# Mutating a helical minibinder against RecO

The target was the DNA repair protein RecO.

Target sequence: MAVRAVKTEAVVLRSIRYGEADRILHLYTPARGRVSAIAKGVRRTRSRFGGRLEPFFRLRIELHEGRGELLTVTGAQTIDAHPRLRGDAHALDAAARACDAVGRLFETSEPHPGVFNLLCRKLALLDQQVAASQHAEVDGALSARADALAFRLKLLLAAGLAPHLGACACCGEREQLAYFSGAAGGVVCGACEGEAFALDPDAHGFMAQALARPLADAPDASDRALGQVERAISETLAHHAQVRLMPAAGPARRGVSGRPAGAGARTPPAGHESPPGTPAAGIVGRRG

Starting binder sequence: SSYEIRELRKLIKGIKIKIEDIDEALESGDISEEEREDLEEEKRDLEELVRLAEDEVERLEREQ

In silico complex, binder last:
Amino acid sequence: MAVRAVKTEAVVLRSIRYGEADRILHLYTPARGRVSAIAKGVRRTRSRFGGRLEPFFRLRIELHEGRGELLTVTGAQTIDAHPRLRGDAHALDAAARACDAVGRLFETSEPHPGVFNLLCRKLALLDQQVAASQHAEVDGALSARADALAFRLKLLLAAGLAPHLGACACCGEREQLAYFSGAAGGVVCGACEGEAFALDPDAHGFMAQALARPLADAPDASDRALGQVERAISETLAHHAQVRLMPAAGPARRGVSGRPAGAGARTPPAGHESPPGTPAAGIVGRRG
Amino acid sequence: SSYEIRELRKLIKGIKIKIEDIDEALESGDISEEEREDLEEEKRDLEELVRLAEDEVERLEREQ
Repeated sequence: MAVRAVKTEAVVLRSIRYGEADRILHLYTPARGRVSAIAKGVRRTRSRFGGRLEPFFRLRIELHEGRGELLTVTGAQTIDAHPRLRGDAHALDAAARACDAVGRLFETSEPHPGVFNLLCRKLALLDQQVAASQHAEVDGALSARADALAFRLKLLLAAGLAPHLGACACCGEREQLAYFSGAAGGVVCGACEGEAFALDPDAHGFMAQALARPLADAPDASDRALGQVERAISETLAHHAQVRLMPAAGPARRGVSGRPAGAGARTPPAGHESPPGTPAAGIVGRRG
Repeated sequence: SSYEIRELRKLIKGIKIKIEDIDEALESGDISEEEREDLEEEKRDLEELVRLAEDEVERLEREQ
């Protein structure tokens, strides 16, 4: 059998167990995009992998490539296990949703090293936020939904689907940009409203700021505005990529944003806070 | 979901290709008895995995 050795960094997007020892992995890699691989279960294989090929790990992985698209895992070394994230149910849920979004949106072998780097940063931030919430109790908590939607906007940008925000996506008008059309790929004016939905200035501002800022400095917005942002993303993906994502955040967090479940009898933070510097700068998106 | 069904079908296709590669190696006649036993065991494991994945596809189709 002719096989080719492949050595790469990867993030484990998903692990599917079969029997006691076999696993199917979805991996995201900088040079090969999304890769599927089987980890064959023998007693030595379990000790060879040094403790597990677990979801959301950043690995250096060795693969053998045959003529099909399913590779075989031959070695793995953990680069980052995100240990704090693993102890927090809300952080794990956020990581799962981030990995699911990447896996659905970037499902081919086409290389996107920027997406790999963005995902690695997202997972590191989730891990760091667990640590920070254990030490800072008063201010600065960001909405988990706002963080998740900011990440998704960055993914849209990487996919060439960033929404048009600076002018009407239909006619180029720069005023009265009070609507959003997923089909048009951006904001639209009242004259071009058609099948569009109302977009509040707060939601428009959120999208512009999220695209312009690092993930660590993502904006926040009201629940209503975040709902409009999520709808804008979902309609854009439905019309231009034929992709449907899980909801950006799970059911409302129990207790406190970014803290592990069972960390003590603490009350949730009061509401979500918007970042300073609203309103948005316009960013012109593109249709896919 | 349709996404999960599509992903399982890609998986099944990939495993069947690996089974074909094993069959080609078994037919070469240029392998040791130990290598033959290892390949035959691997083939049985992969065939069971296909069956499990096909059963899951059927389950998901009924639930939709």

All structures and binding outcomes described here were computed, not measured.

## E4Q and L11V

Both mutations fell in the binder's first helix, where E4 formed a salt bridge with target R14 and L11 nestled against target Y18, I24 and L70. The prediction for the pair: probably a worse binder, so the starting design remained the baseline.

Q4 only grazed R14, and V11 kept just I24 of its former partners. New packing by binder L49 and A53 apparently did not make up for the lost charge, the shorter hydrophobic side chain, or both.

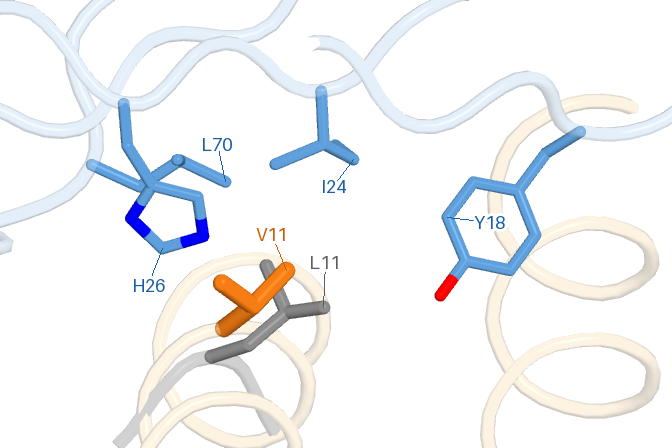
L11V, with the old side chain in gray, the new one in orange, and target Y18, I24, H26 and L70 in blue. Dashes in these pictures mark polar contacts in a single prediction; some don't hold up in repeat predictions, and the text doesn't count them.

## E4K and E24V

This variant reversed the charge of E4, the partner of target R14, and replaced E24, which brushed target R67 from farther along the first helix. With these mutations, the complex was expected to be far less stable.

The binder could not be placed reliably. A lysine facing R14 would plausibly turn attraction into repulsion, although E24V may have contributed.

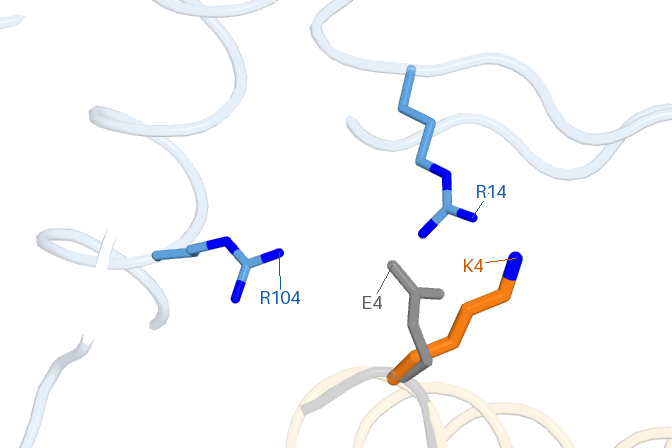
E4K overlaid on the baseline pose, beside target R14 and R104.

## Y3R and L8Y

Near the binder's N terminus, Y3 hydrogen-bonded to target R34 and lay against target R104, while L8 scarcely reached target Y18. Per the model, Y3R with L8Y probably lowered affinity sharply.

No convincing binding mode emerged. An arginine at position 3 would put positive charge beside two target arginines, a likely liability that could not be separated from the added bulk at position 8.

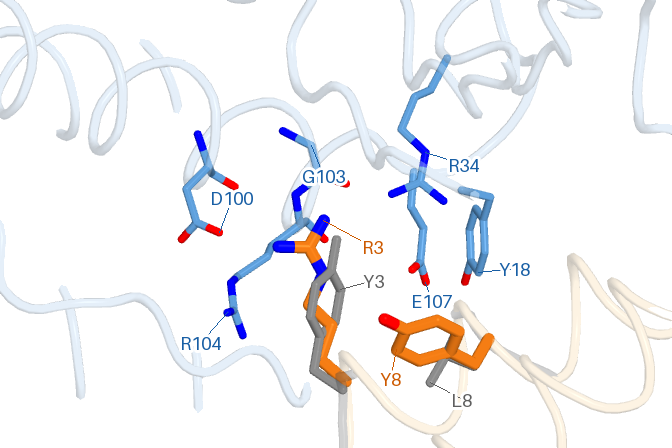
Y3R and L8Y overlaid on the baseline pose, with target Y18, R34, R104 and E107.

## Y3I and L49F

Here Y3, the neighbor of target R34 and R104, became isoleucine, and L49, which touched target Y18 from the second helix, became phenylalanine. Against the target, this variant was predicted to perform far worse than the baseline.

Its position on RecO was uncertain. A β-branched side chain may be a poor substitute for a flat ring at position 3, or F49 may have crowded the surface around Y18.

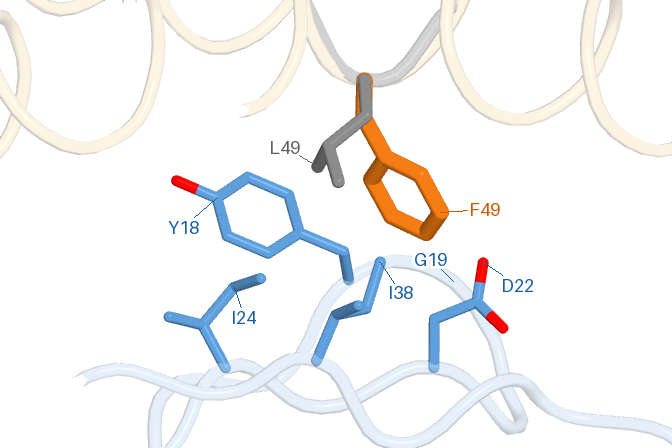
L49F overlaid on the baseline pose, near target Y18, I24 and I38.

## L39I and L46F

In the second helix, L39 had no lasting contact with RecO, and L46 only skimmed target I38. The computed verdict on L39I with L46F: probably a neutral change, and neither was kept.

Binder I39 stayed out of the interface, while F46 settled against I38. The larger ring seemed to bridge a gap, but with no evident net benefit.

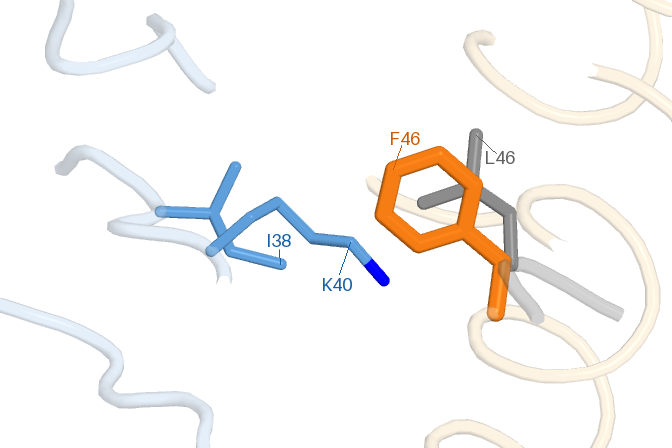
L46F beside target I38 and K40.

## E7Q and E42D

Binder E7 made a salt bridge with target R34 but also sat near the like charge of target E107. E42, in the second helix, hardly reached target K40. Assuming the binder acquired E7Q and E42D, the modelled complex was about as stable as before, and the baseline stood.

Q7 hydrogen-bonded to both R34 and E107, and D42 formed a salt bridge with K40. Losing one ion pair may have offset the new bonds and the relief of repulsion.

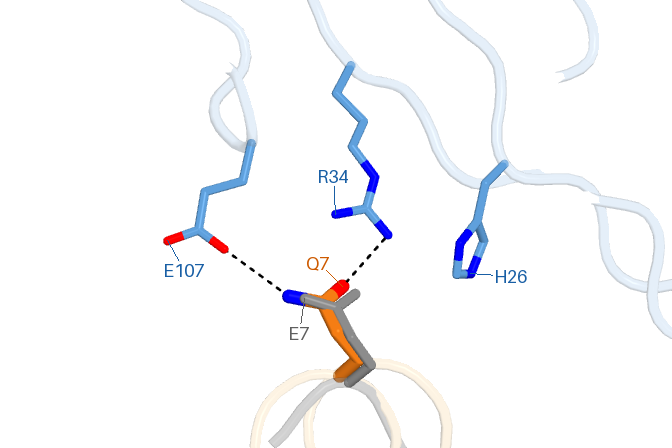
E7Q among target H26, R34 and E107.

## Y3F and A53L

Y3F removed the hydroxyl from the residue that bonded to target R34 and rested on target R104. A53L enlarged a second-helix residue in slight contact with target Y18. According to the model, the pair probably boosted affinity, and this variant became the baseline.

F3 kept the R104 packing without the hydrogen bond, and L53 made no persistent contact. Elsewhere, binder E42 and D45 engaged Y18, while binder E4 and K18 lost their bonds to target R14 and T72, respectively. The hydroxyl thus looked dispensable, but the gain could have come from either mutation, perhaps through a small shift in how the helices sat.

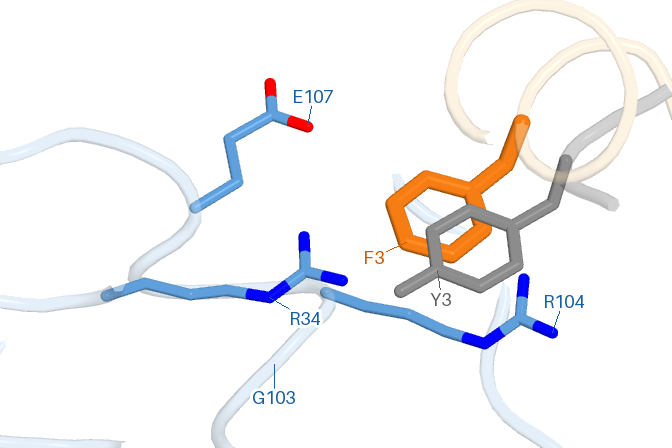
Y3F with target R34, G103, R104 and E107.

## F3I and I17T

The newly installed F3 leaned on target R104, and I17, farther along the same helix, covered target R67 and G68. The F3I and I17T variant fared far worse than the baseline in the prediction.

There was no dependable pose to inspect. Both variants carrying I3 had now done badly, which suggested a need for the ring, though each had a second mutation. Here threonine also made a packing residue smaller and more polar.

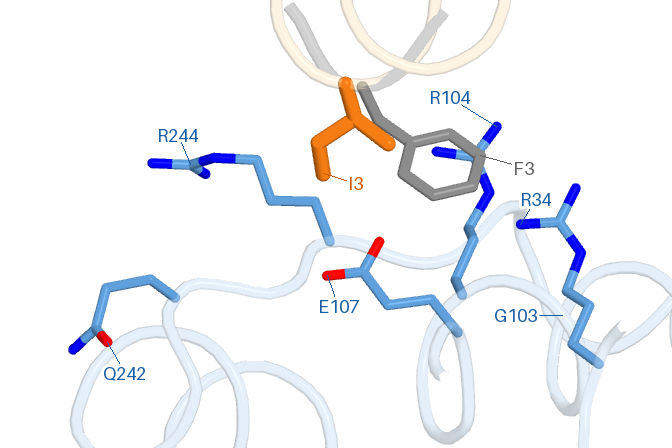
F3I overlaid on the baseline pose, near target R34, G103, R104 and E107.

## K10R and L52E

K10, in the first helix, made only glancing contact with target E69 and E107, and L52, in the second, no longer touched RecO consistently. The prediction for K10R with L52E: probably a better binder. Both were carried forward.

R10 lay near the like charge of target R34, E52 stayed off the target, and binder E42 added packing against target Y18. These contacts did not readily explain the improvement.

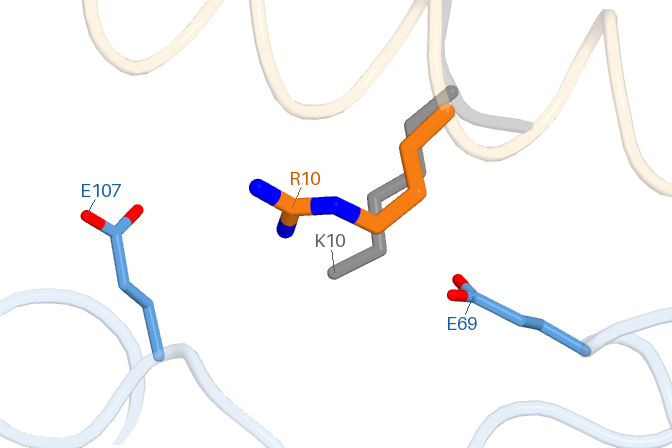
K10R beside target E69 and E107.

## K18H and L46Y

From the first helix, K18 stretched across target I38 and L70 and hydrogen-bonded to the L70 backbone. From the second, L46 now rested on target Y18. With K18H and L46Y in place, the complex was predicted to be much less stable.

No bound arrangement could be trusted. Histidine lacks the long, flexible chain that lets lysine pack and donate a distant hydrogen bond at once, although a tyrosine at position 46 may also have fitted poorly.

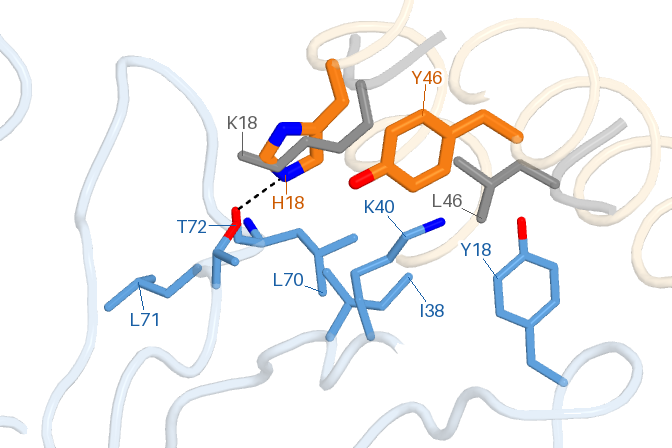
K18H and L46Y with target Y18, I38, K40 and L70.

## E7L and I17V

Binder E7 still sat between its partner, target R34, and the acidic target E107, while I17 lay over target R67 and G68. Per the model, E7L with I17V probably left affinity unchanged, so neither was adopted.

L7 found target H26, and V17 held R67 but lost G68. Binder E4 regained its salt bridge with target R14, and binder R10 bonded to the E107 backbone. Gains around position 7 may have been cancelled by thinner packing at position 17.

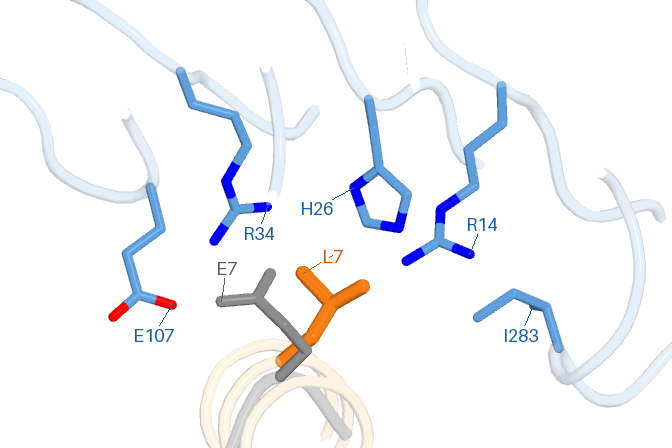
E7L among target R14, H26, R34 and E107.

## E7L and L8R

E7L again removed the carboxylate between target R34 and E107, this time alongside a mutation of neighboring L8, which had no regular target contact. Against RecO, the E7L and L8R variant was predicted to outperform the baseline, and it took over that role.

L7 again met target H26. Binder E4 paired with target R14 despite lying near target D100, and binder S1 hydrogen-bonded to target R104. R8 sat close to R14, hardly an obvious advantage. One reading was that leucine suited position 7 and the benefit showed when I17 was intact, but a contribution from R8 could not be excluded.

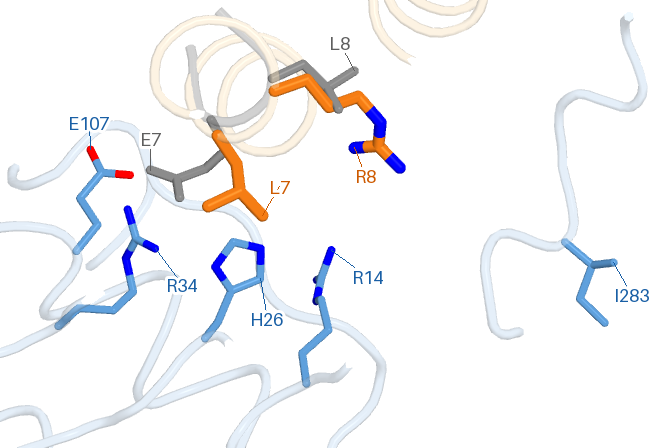
E7L and L8R with target R14, H26, R34 and E107.

## I17L and L46A

I17L moved the branch point of the side chain covering target R67 and G68, and L46A trimmed a residue lying against target Y18. The computed verdict: probably a worse binder.

L17 made only marginal contact with its two partners, whereas A46 still reached Y18. Binder K18 lost its bond to the target L70 backbone, binder E24 lost a salt bridge to R67, and binder E42 traded its Y18 hydrogen bond for a salt bridge with target K40. Isoleucine's shape may have helped seat this stretch of helix, though the alanine could also have shifted it.

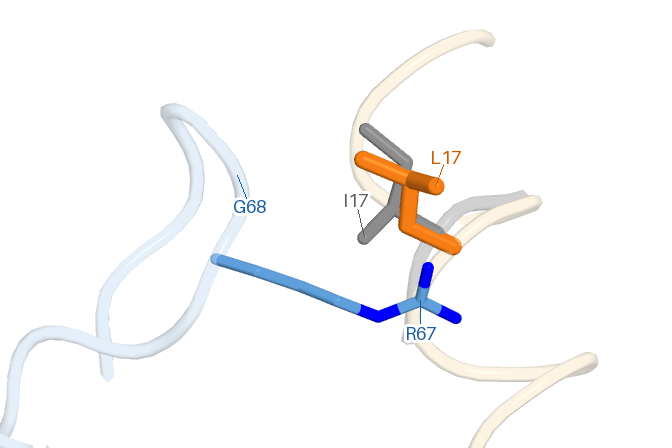
I17L beside target R67 and G68.

## E4K and E42D

By now E4 bridged target R14 and R104, with target D100 nearby. E42 hydrogen-bonded to target Y18 and lay along target K40, close to target D22. Given E4K and E42D, the complex was expected to be far less stable.

The model found no well-defined placement. E42D had earlier appeared in a neutral variant, whereas both E4K variants fell steeply, so repulsion from the two arginines seemed the likelier cause. Still, E42 had gained contacts since that earlier test.

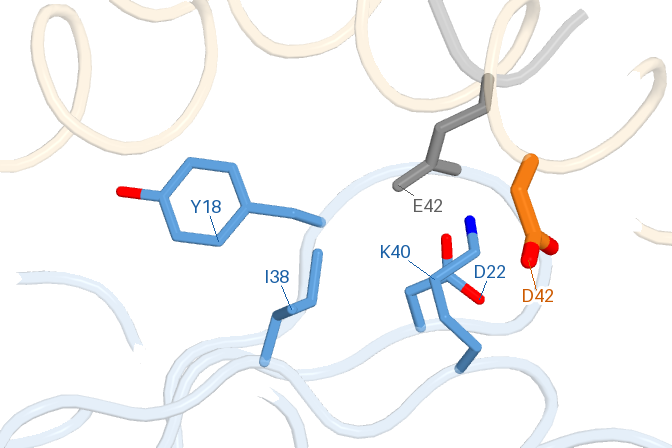
E42D with target Y18, D22, I38 and K40.

## E4I and R6P

These mutations replaced two salt-bridging residues early in the first helix: E4, paired with target R14 and R104, and R6, paired with target E107. By the model's account, they probably reduced affinity greatly.

The binding mode was left unresolved. Neither new side chain could form an ion pair, and proline, lacking a backbone NH, may also have distorted the helix.

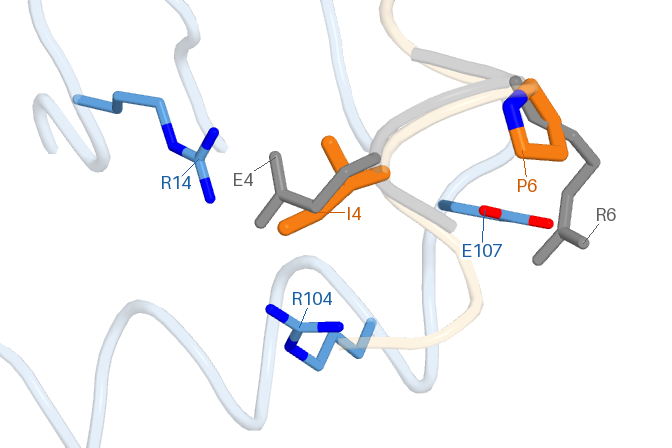
E4I and R6P overlaid on the baseline pose, with target R14, R104 and E107.

## R10D and E63R

This variant reversed two charges. R10 bonded to the backbone of target E107 while sitting near target R34, and E63, at the end of the second helix, had no stable target contact. Its predicted performance was on par with the baseline, which was retained.

D10 only brushed R34, and R63 remained uninvolved. Relief of repulsion may have balanced the lost hydrogen bond, or position 10 may simply have mattered little.

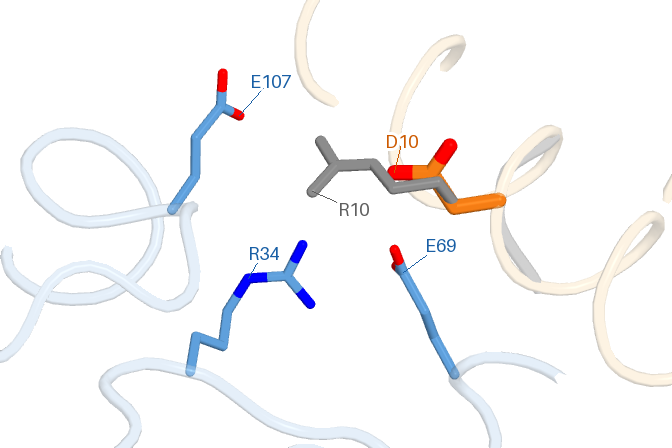
R10D near target R34, E69 and E107.

## The design with Y3F, E7L, L8R, K10R, L52E and A53L

The best design carried these six mutations. It was predicted to bind far better than the start, with a confidently modelled interface.

Final binder sequence: SSFEIRLRRRLIKGIKIKIEDIDEALESGDISEEEREDLEEEKRDLEELVRELEDEVERLEREQ

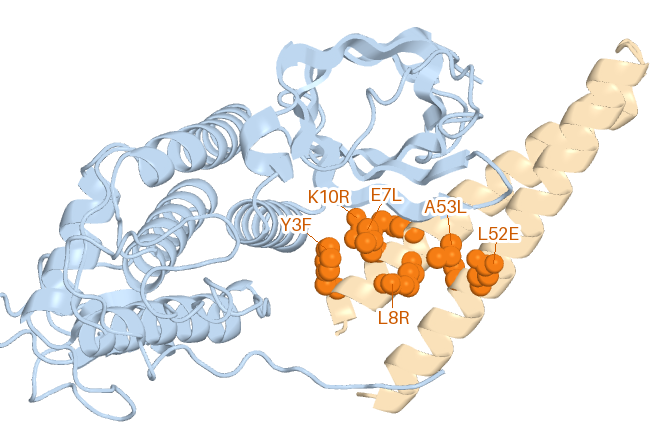
The final complex, with RecO in pale blue, the binder in pale orange, and side chains that differ from the start as orange spheres.

At the start of the first helix, the predictions favored an aromatic ring at position 3 against target G103, R104 and E107, and a glutamate at 4 between target R14 and R104. An arginine at 6 paired with E107, and a leucine at 7 covered target H26.

Farther along, the favored design set hydrophobic L11 on target I24 and L70, with binder I15 also on L70. It kept isoleucine at 17 over target R67 and G68, and a long lysine at 18 reaching the L70 backbone. Binder E20, D21 and E24 surrounded R67 with negative charge, while binder E42, D45, L46 and L49 gathered around target Y18 from the second helix.

Because mutations came in pairs, individual preferences remained inferences. Position 10 tolerated either charge, and contacts revealed no clear benefit from binder R8, E52 or L53. The predictions disfavored variants that removed the ring at 3 or the acid at 4, put proline at 6, shortened L11, swapped I17 for leucine or threonine, or replaced K18 with histidine.